# Nanobody variants against an XRE family transcriptional regulator

Target, an XRE family transcriptional regulator: MAKRLPPIHPGEILREEFLVPFKLTPYAVAAALNVPRTRIERIAREEKPVTADTALRLGKFFKTGAAFWMNIQARFDLETAEDVLAPQIKKITSYEAV

Starting nanobody, numbered sequentially: EVQLVESGGGLVQPGGSLTLSCAASGFTVSDNYMAWYRQAPGKKRELVAGIFSNGGTNYMDSVKGRFTISRDNAKNSVYLQMNSLRAEDTAVYYCATLLVTETYSGKVWGQGTLVTVSS

This is the structural model for those sequences.
């Protein structure tokens, strides 16, 4: 398969739309959210997904709402999985109602 | 077809006001993150203000208190009211959305509208 641009990880949005413009560190954000520093650091490094728990906290803190983060994560998960699972999905026959 | 069309840019003296408009088509403004960015010559674009689907807003510190982002869902449009303009506000202003669909996620940009604040 030809290489395409990778899907957008929520960590990219966190860095580019929030941390950089507002001069916030993952450490400062984690402190404000009352979570371990490594949770926010790993998301910002695109090493871990945004879970519902983190989405709720980010949504409150940045006034985005939780769905903002979860929608980005869901699209990322689907695009990433499609690349890996394409051969397996190709073998599934779509259901035809009679 | 997804399209964003900005208008309202122009030449203004320091301390003046402008209202920028962004008409969206091909998607619903109230369902998406909408934002204004700006780019001065030789600089990277920077976020100015954003409005989330839930109505929450954010502003960069340099414009807070002077600029107001708003939307009119009936007109499917987003606005940037710019007051107390300064020379440093001179830039091309872009309307943007982060569009997330089943087949696409990415930023969609308008063509931009020039704001010049001459001292």
């Amino acid at each position: 398969m030809a290489k395409r641009l990778p899907p957008i990880h929520p960590g990219e949005i966190l860095r580019e739309e929030f941390l950089v413009p507002f001069k916030l560190t993952p450490y400062a954000v984690a402190a404000a959210l009352n979570v371990p520093r490594t949770r926010i650091e790993r998301i910002a490094r695109e090493e871990k997904p945004v879970t519902a728990d983190t989405a709720l906290r980010l949504g409150k803190f940045f006034k985005t709402g939780a769905a903002f983060w979860m929608n980005i994560q869901a699209r990322f998960d689907l695009e990433t999985a499609e690349d890996v699972l394409a051969p397996q999905i190709k073998k599934i026959t779509s259901y035809e109602a009679v | 077809e997804v399209q964003l069309v900005e208008s309202g840019g122009g030449l203004v003296q320091p301390g003046g006001s402008l209202t920028l408009s962004c008409a969206a088509s091909g998607f619903t403004v109230s369902d998406n993150y909408m934002a204004w960015y700006r780019q001065a010559p030789g600089k990277k674009r920077e976020l100015v203000a954003g409005i989330f689907s839930n109505g929450g807003t954010n502003y960069m510190d340099s414009v807070k208190g002077r600029f107001t982002i708003s939307r009119d869902n009936a007109k499917n449009s987003v606005y940037l009211q710019m007051n107390s303009l300064r020379a440093e506000d001179t830039a091309v202003y872009y309307c943007a959305t982060l569009l997330v669909t089943e087949t696409y996620s990415g930023k969609v940009w308008g063509q931009g509208t020039l704001v010049t604040v001459s001292s």

All structures and binding effects here are computed predictions, and experiments might show otherwise.

## CDR2 and CDR3

What does methionine in place of the binder's Tyr59 do? Predicted affinity stays about the same, so the starting design remains the current lead. Either side chain at this CDR2 position only grazes target Phe22.

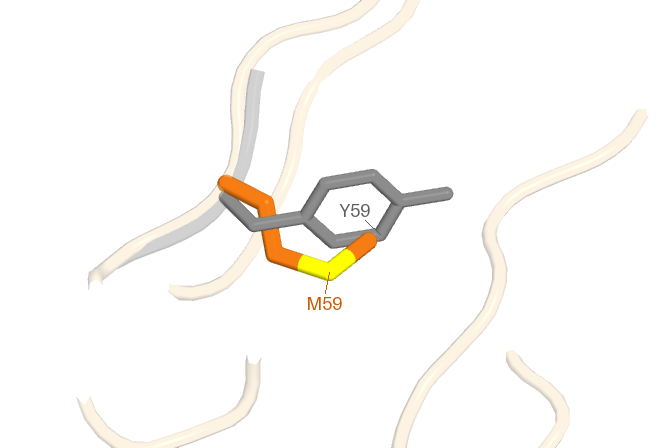
Methionine in place of Tyr59, with the old side chain gray, the new one orange and no target residue (blue in close-ups) near enough to draw. These views use one predicted model apiece and draw its polar contacts as dashes; the discussion ignores those that don't recur across predictions.

How does isoleucine in place of Leu98, in CDR3, fare? It comes out level in the prediction and is not kept. Leucine rests against target Ile13, Phe68 and Ile72, and isoleucine against Ile13 and Glu17, suggesting that a similarly sized hydrophobic residue can settle differently at little cost.

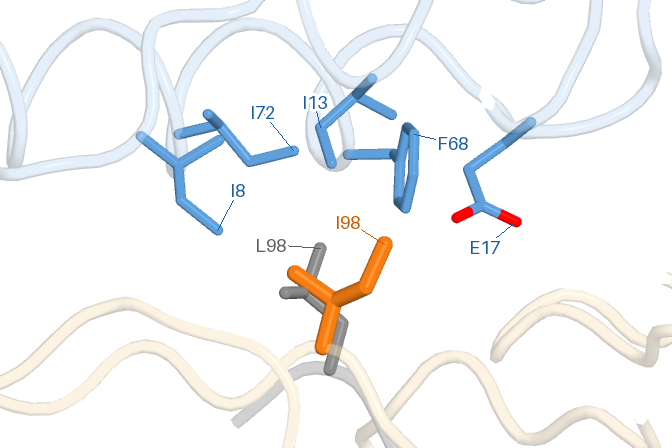
Isoleucine in place of Leu98, with target Ile13, Glu17, Phe68 and Ile72.

What about asparagine in place of Tyr104, also in CDR3? Predicted binding hardly moves, and the current lead stands. A faint contact with target Arg75 gives way to an equally faint one with Glu79.

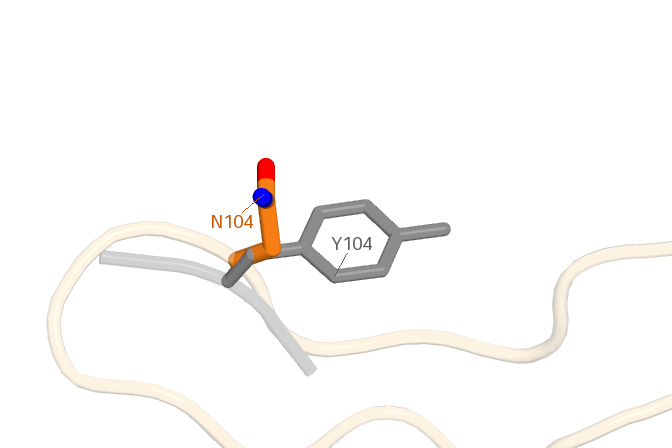
Asparagine in place of Tyr104.

Does aspartate in place of Tyr59 matter? This candidate is an equivalent predicted binder and is set aside. Like tyrosine, aspartate only brushes target Phe22, so the position appears peripheral.

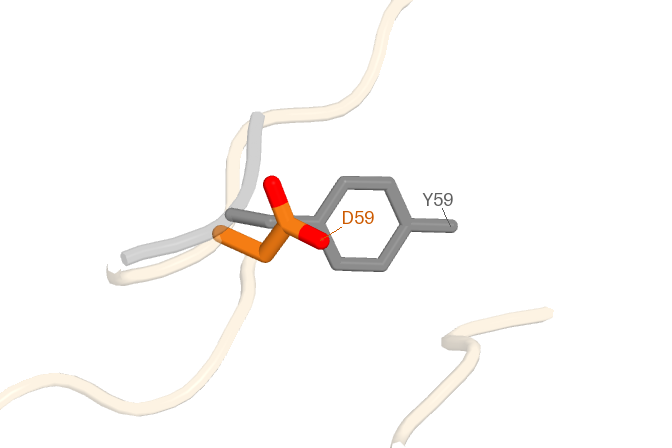
Aspartate in place of Tyr59.

## Along CDR3

What follows from tyrosine in place of Lys107? Predicted affinity is higher, and this candidate becomes the current lead. Lysine's salt bridge with target Glu17 becomes a hydrogen bond, while the ring lies against target Ile8 and Ile13. Covering hydrophobic surface while keeping a polar link probably helps. Elsewhere, binder Val100 gains contact with target Asn71, and binder Thr101 loses its backbone hydrogen bond to target Arg75.

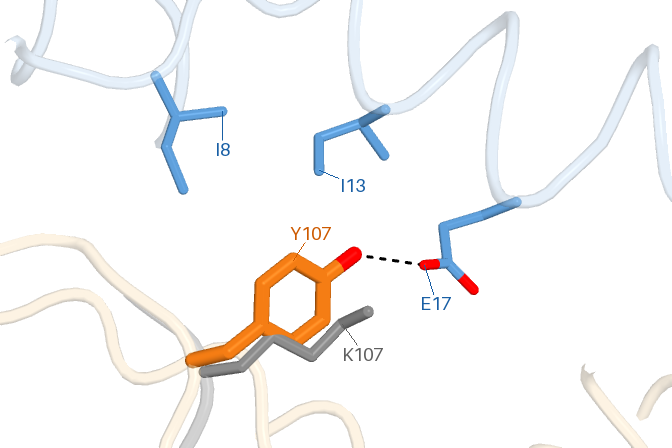
Tyrosine in place of Lys107, with target Ile8, Ile13 and Glu17.

And isoleucine in place of Tyr107? It is a far poorer predicted binder, so tyrosine stays. Isoleucine loses the packing on target Ile8 and Ile13, scarcely reaches Glu17 and has no polar tip to bond with it. The changes at binder Val100 and Thr101 reverse, and binder Tyr37 stops packing against target Glu17. Hydrophobicity alone seems insufficient here.

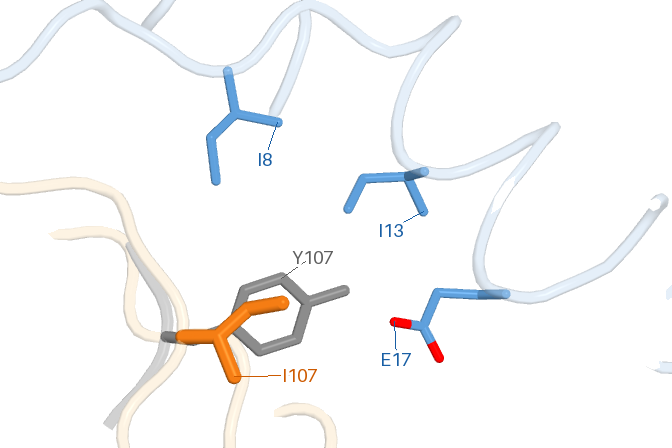
Isoleucine in place of Tyr107, with target Ile8, Ile13 and Glu17.

How do aspartate in place of Tyr104 and lysine in place of Ser105 act together? They are predicted to weaken binding and are dropped. Aspartate loses tyrosine's light touch on the target. Where serine meets target Arg75, lysine reaches Leu5, Pro7 and Ile8 and forms a salt bridge with Glu79. However, binder Tyr37, Leu47 and Leu98 all lose some packing, which may outweigh those gains. Neither mutation can be blamed alone.

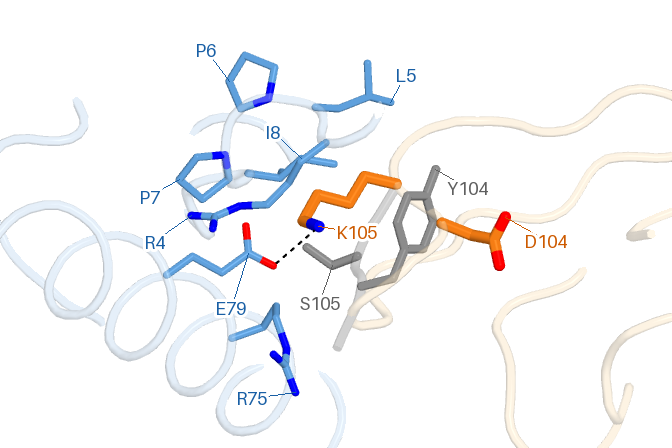
Aspartate in place of Tyr104 and lysine in place of Ser105, with target Leu5, Pro7, Ile8, Arg75 and Glu79.

What does phenylalanine in place of Tyr104 change? Predicted affinity is much the same, and tyrosine is retained. Both rings merely skim target Arg75 and Glu79, so the hydroxyl seems to add little.

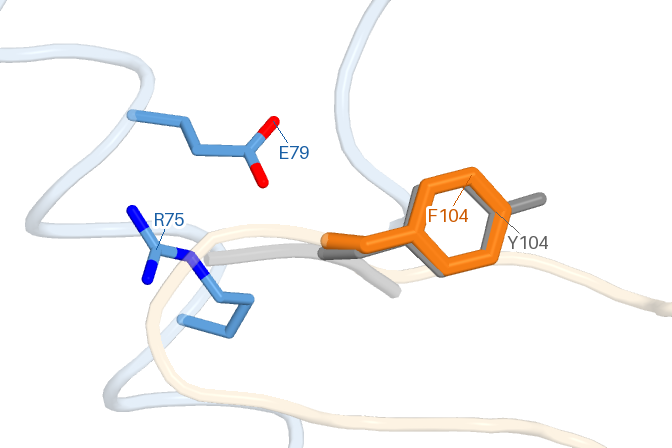
Phenylalanine in place of Tyr104, with target Arg75 and Glu79.

## The target's phenylalanine patch

How does arginine in place of Asn58, in CDR2, perform? It comes out ahead in the prediction and joins Tyr107 in the current lead. Asparagine contacts only target Phe22, whereas arginine lies along Glu17, Phe18 and Phe22, forming a salt bridge with Glu17 and a hydrogen bond to its backbone. A long stalk with a positive tip plausibly suits aromatic rings beside an acid. Binder Met60 also gains contact with target Pro21 and Phe22, while binder Tyr37 and Leu47 lose some packing.

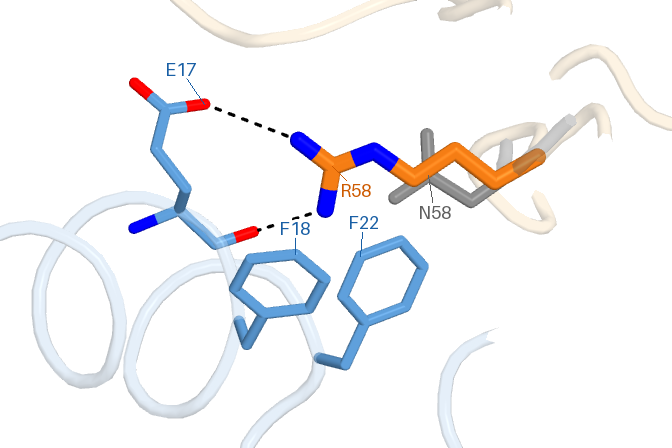
Arginine in place of Asn58, with target Glu17, Phe18 and Phe22.

What happens with glutamine in place of Phe52, also in CDR2? Predicted affinity is far lower, and the mutation is rejected. Phenylalanine nestles against target Phe18, Thr64 and Phe68. The glutamine candidate cannot be placed reliably on the target, so its contacts are unknown, though lost aromatic packing is a likely cause.

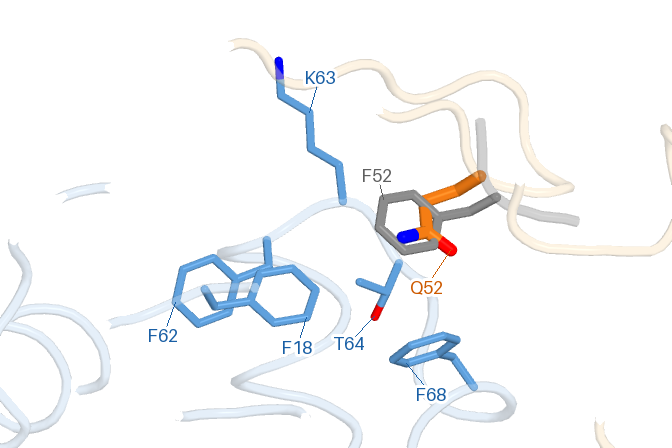
Glutamine in place of Phe52, with target Phe18, Thr64 and Phe68.

Where does leucine in place of Tyr33, in CDR1, land? It comes out far behind in the prediction and is discarded. Both residues touch target Phe68, although binder Arg58 loses contact with target Phe18. The contacts explain little of so large a drop; the broader aromatic ring may fit better.

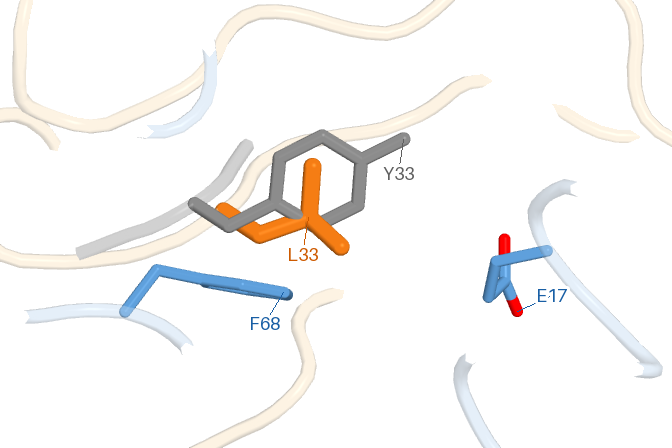
Leucine in place of Tyr33, with target Glu17 and Phe68.

## CDR3 and the CDR2 turn

What is the effect of leucine in place of Gly106, in CDR3? It is predicted to weaken binding and is not kept. Glycine grazes target Ile8, while leucine rests on Leu5. Binder Asn54 gains a hydrogen bond to the target's Thr64 backbone, but binder Leu98, Ser105 and Tyr107 lose packing against target Phe68, Arg75 and Glu17, respectively. The added bulk may shift the loop.

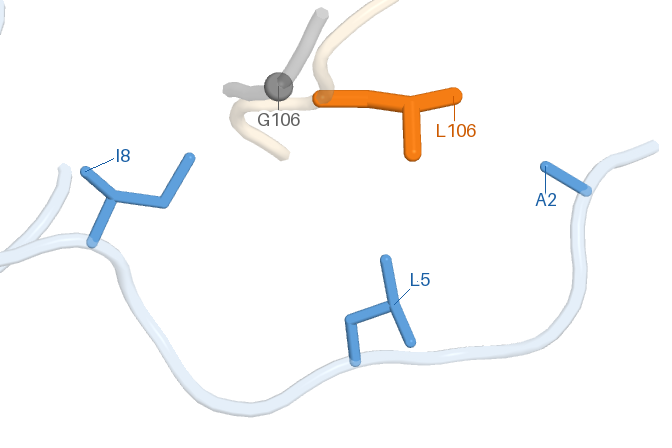
Leucine in place of Gly106, with target Ala2, Leu5 and Ile8.

How about tyrosine in place of Leu98? This is a much poorer predicted binder, so leucine remains. Tyrosine keeps target Ile13 and Ile72 and exchanges Phe68 for Ile8. Since isoleucine also loses Phe68 without penalty, the ring's bulk or its polar hydroxyl is the likelier problem.

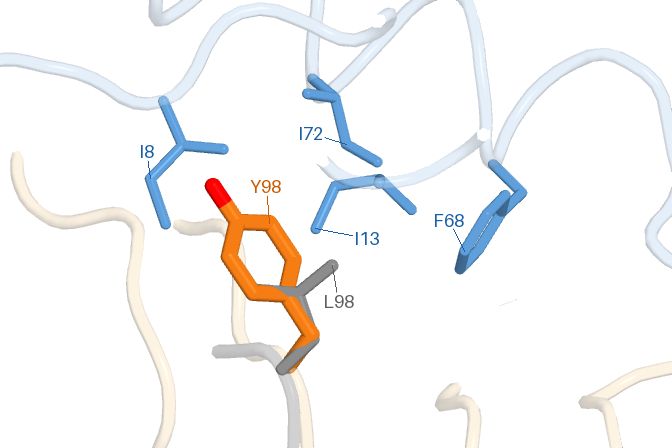
Tyrosine in place of Leu98, with target Ile8, Ile13, Phe68 and Ile72.

With binder Arg58 present, what does phenylalanine in place of Tyr104 do? Predicted binding is again essentially unchanged, and the current lead holds. Tyrosine brushes target Arg75 and Glu79, and phenylalanine only Arg75.

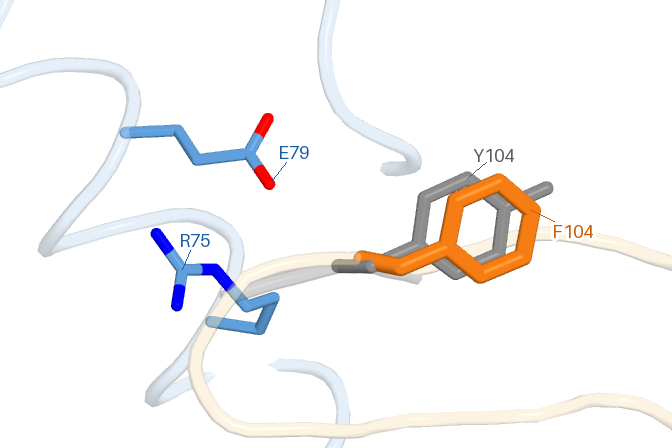
Phenylalanine in place of Tyr104, with target Arg75 and Glu79.

What comes of alanine in place of both Gly56 and Gly106? The candidate is a better predicted binder, and both mutations enter the current lead. In CDR2, Ala56 sits against target Lys63, which glycine hardly reaches, while Ala106 only skims target Leu5 and Ile8. Binder Asn54 gains a hydrogen bond to the target's Lys63 backbone, and binder Ser105 trades packing on target Arg75 for a backbone hydrogen bond to Glu79. The methyl groups may fill space or steady the loops, but their contributions cannot be separated.

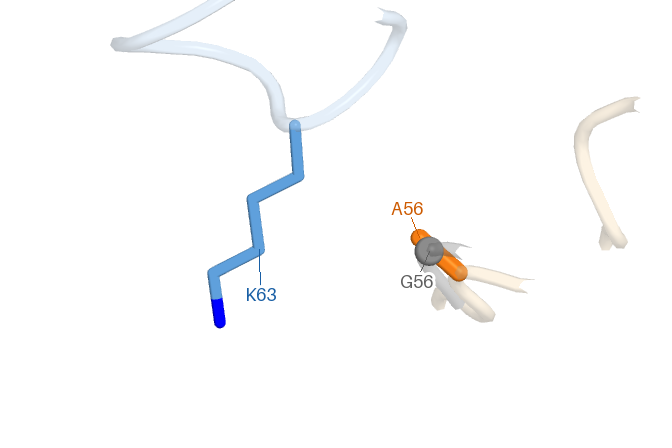
Alanine in place of Gly56, with target Lys63.

How does arginine in place of Tyr107 compare? The two are about even in the prediction, so tyrosine stays. Arginine gives up packing on target Ile13, remains against Glu17 and forms salt bridges with Glu12 and Glu17. Charge pairing may offset the lost hydrophobic contact.

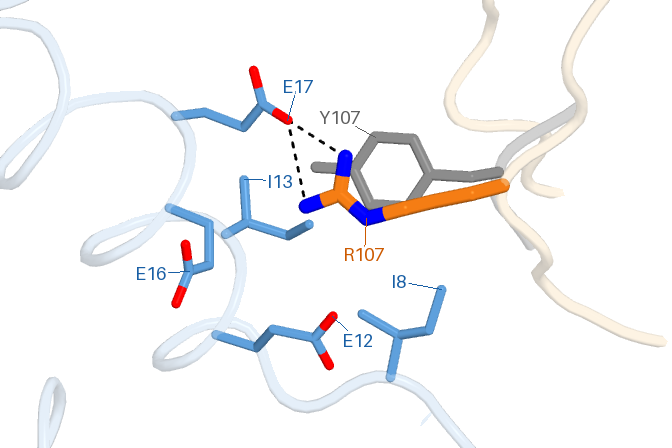
Arginine in place of Tyr107, with target Glu12, Ile13 and Glu17.

With both alanines present, what does asparagine in place of Tyr104 do? Predicted affinity is lower, and the mutation is dropped. Either residue only grazes target Arg75 and Glu79, but binder Val100 loses its packing on target Arg75. The same mutation is neutral in the starting design, so its effect seems indirect and dependent on the surrounding sequence.

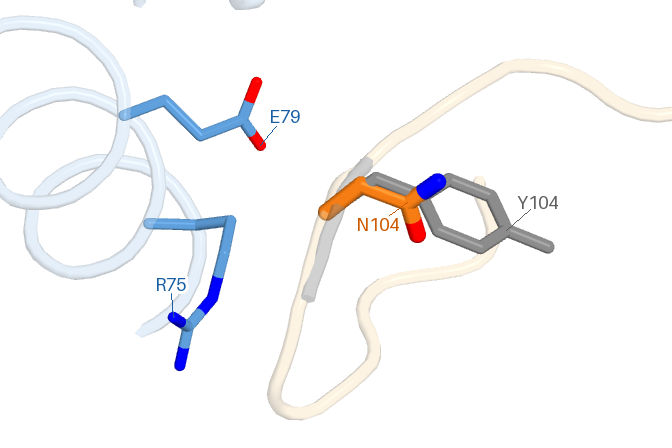
Asparagine in place of Tyr104, with target Arg75 and Glu79.

What results from tyrosine in place of Ser105? It is predicted to weaken binding greatly, so serine is retained. Tyrosine spreads across target Pro7, Ile8, Arg75 and Glu79 and hydrogen-bonds to the Ile8 backbone, but serine's backbone bond to Glu79 disappears. That loss or crowding may be responsible, though the contacts do not settle it.

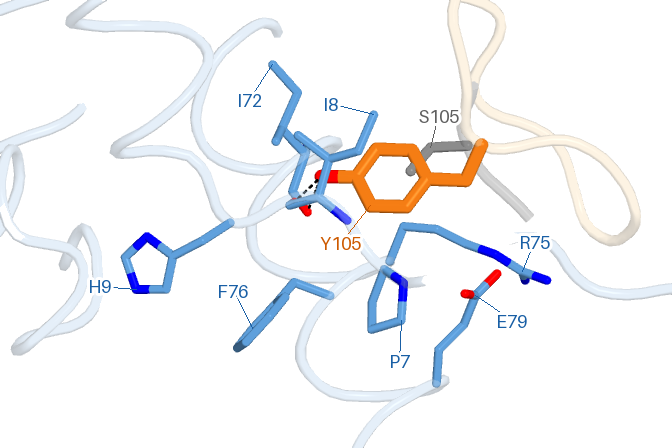
Tyrosine in place of Ser105, with target Pro7, Ile8, Arg75 and Glu79.

## The whole interface

The best design carries Ala56, Arg58, Ala106 and Tyr107. It is a far better predicted binder than the start, with a confidently modelled interface.

Its sequence: EVQLVESGGGLVQPGGSLTLSCAASGFTVSDNYMAWYRQAPGKKRELVAGIFSNGATRYMDSVKGRFTISRDNAKNSVYLQMNSLRAEDTAVYYCATLLVTETYSAYVWGQGTLVTVSS

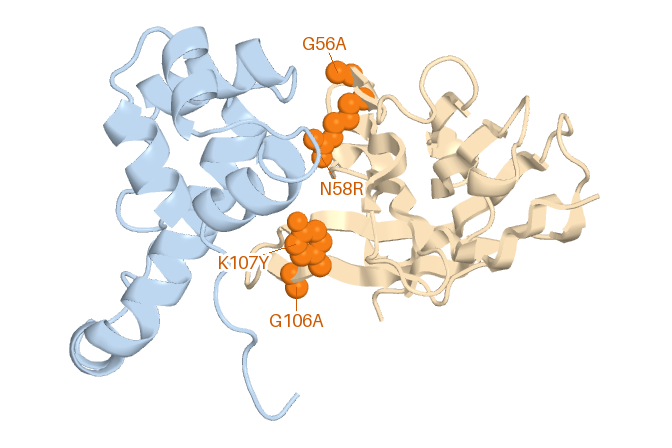
The final complex, with the target pale blue, the binder pale orange and side chains that differ from the start as orange spheres.

The predictions favor aromatic residues at binder positions 33 and 52, against target Phe68 and, for position 52, Phe18. At position 98 they favor a medium aliphatic residue near target Ile13. Around target Glu17, which also accepts a hydrogen bond from binder Tyr37, they favor long side chains that combine a polar link with further contacts: arginine at 58, and tyrosine or arginine at 107.

Small residues suit the remaining sites in the models, with alanines at binder positions 56 and 106, tested only together, and serine at 105. Position 59 tolerates the changes tried, while 104 is safest left aromatic. The predictions argue against glutamine at 52, leucine at 33, isoleucine at 107 and added bulk at 98, 105 or 106, even when the larger side chain touches more of the target.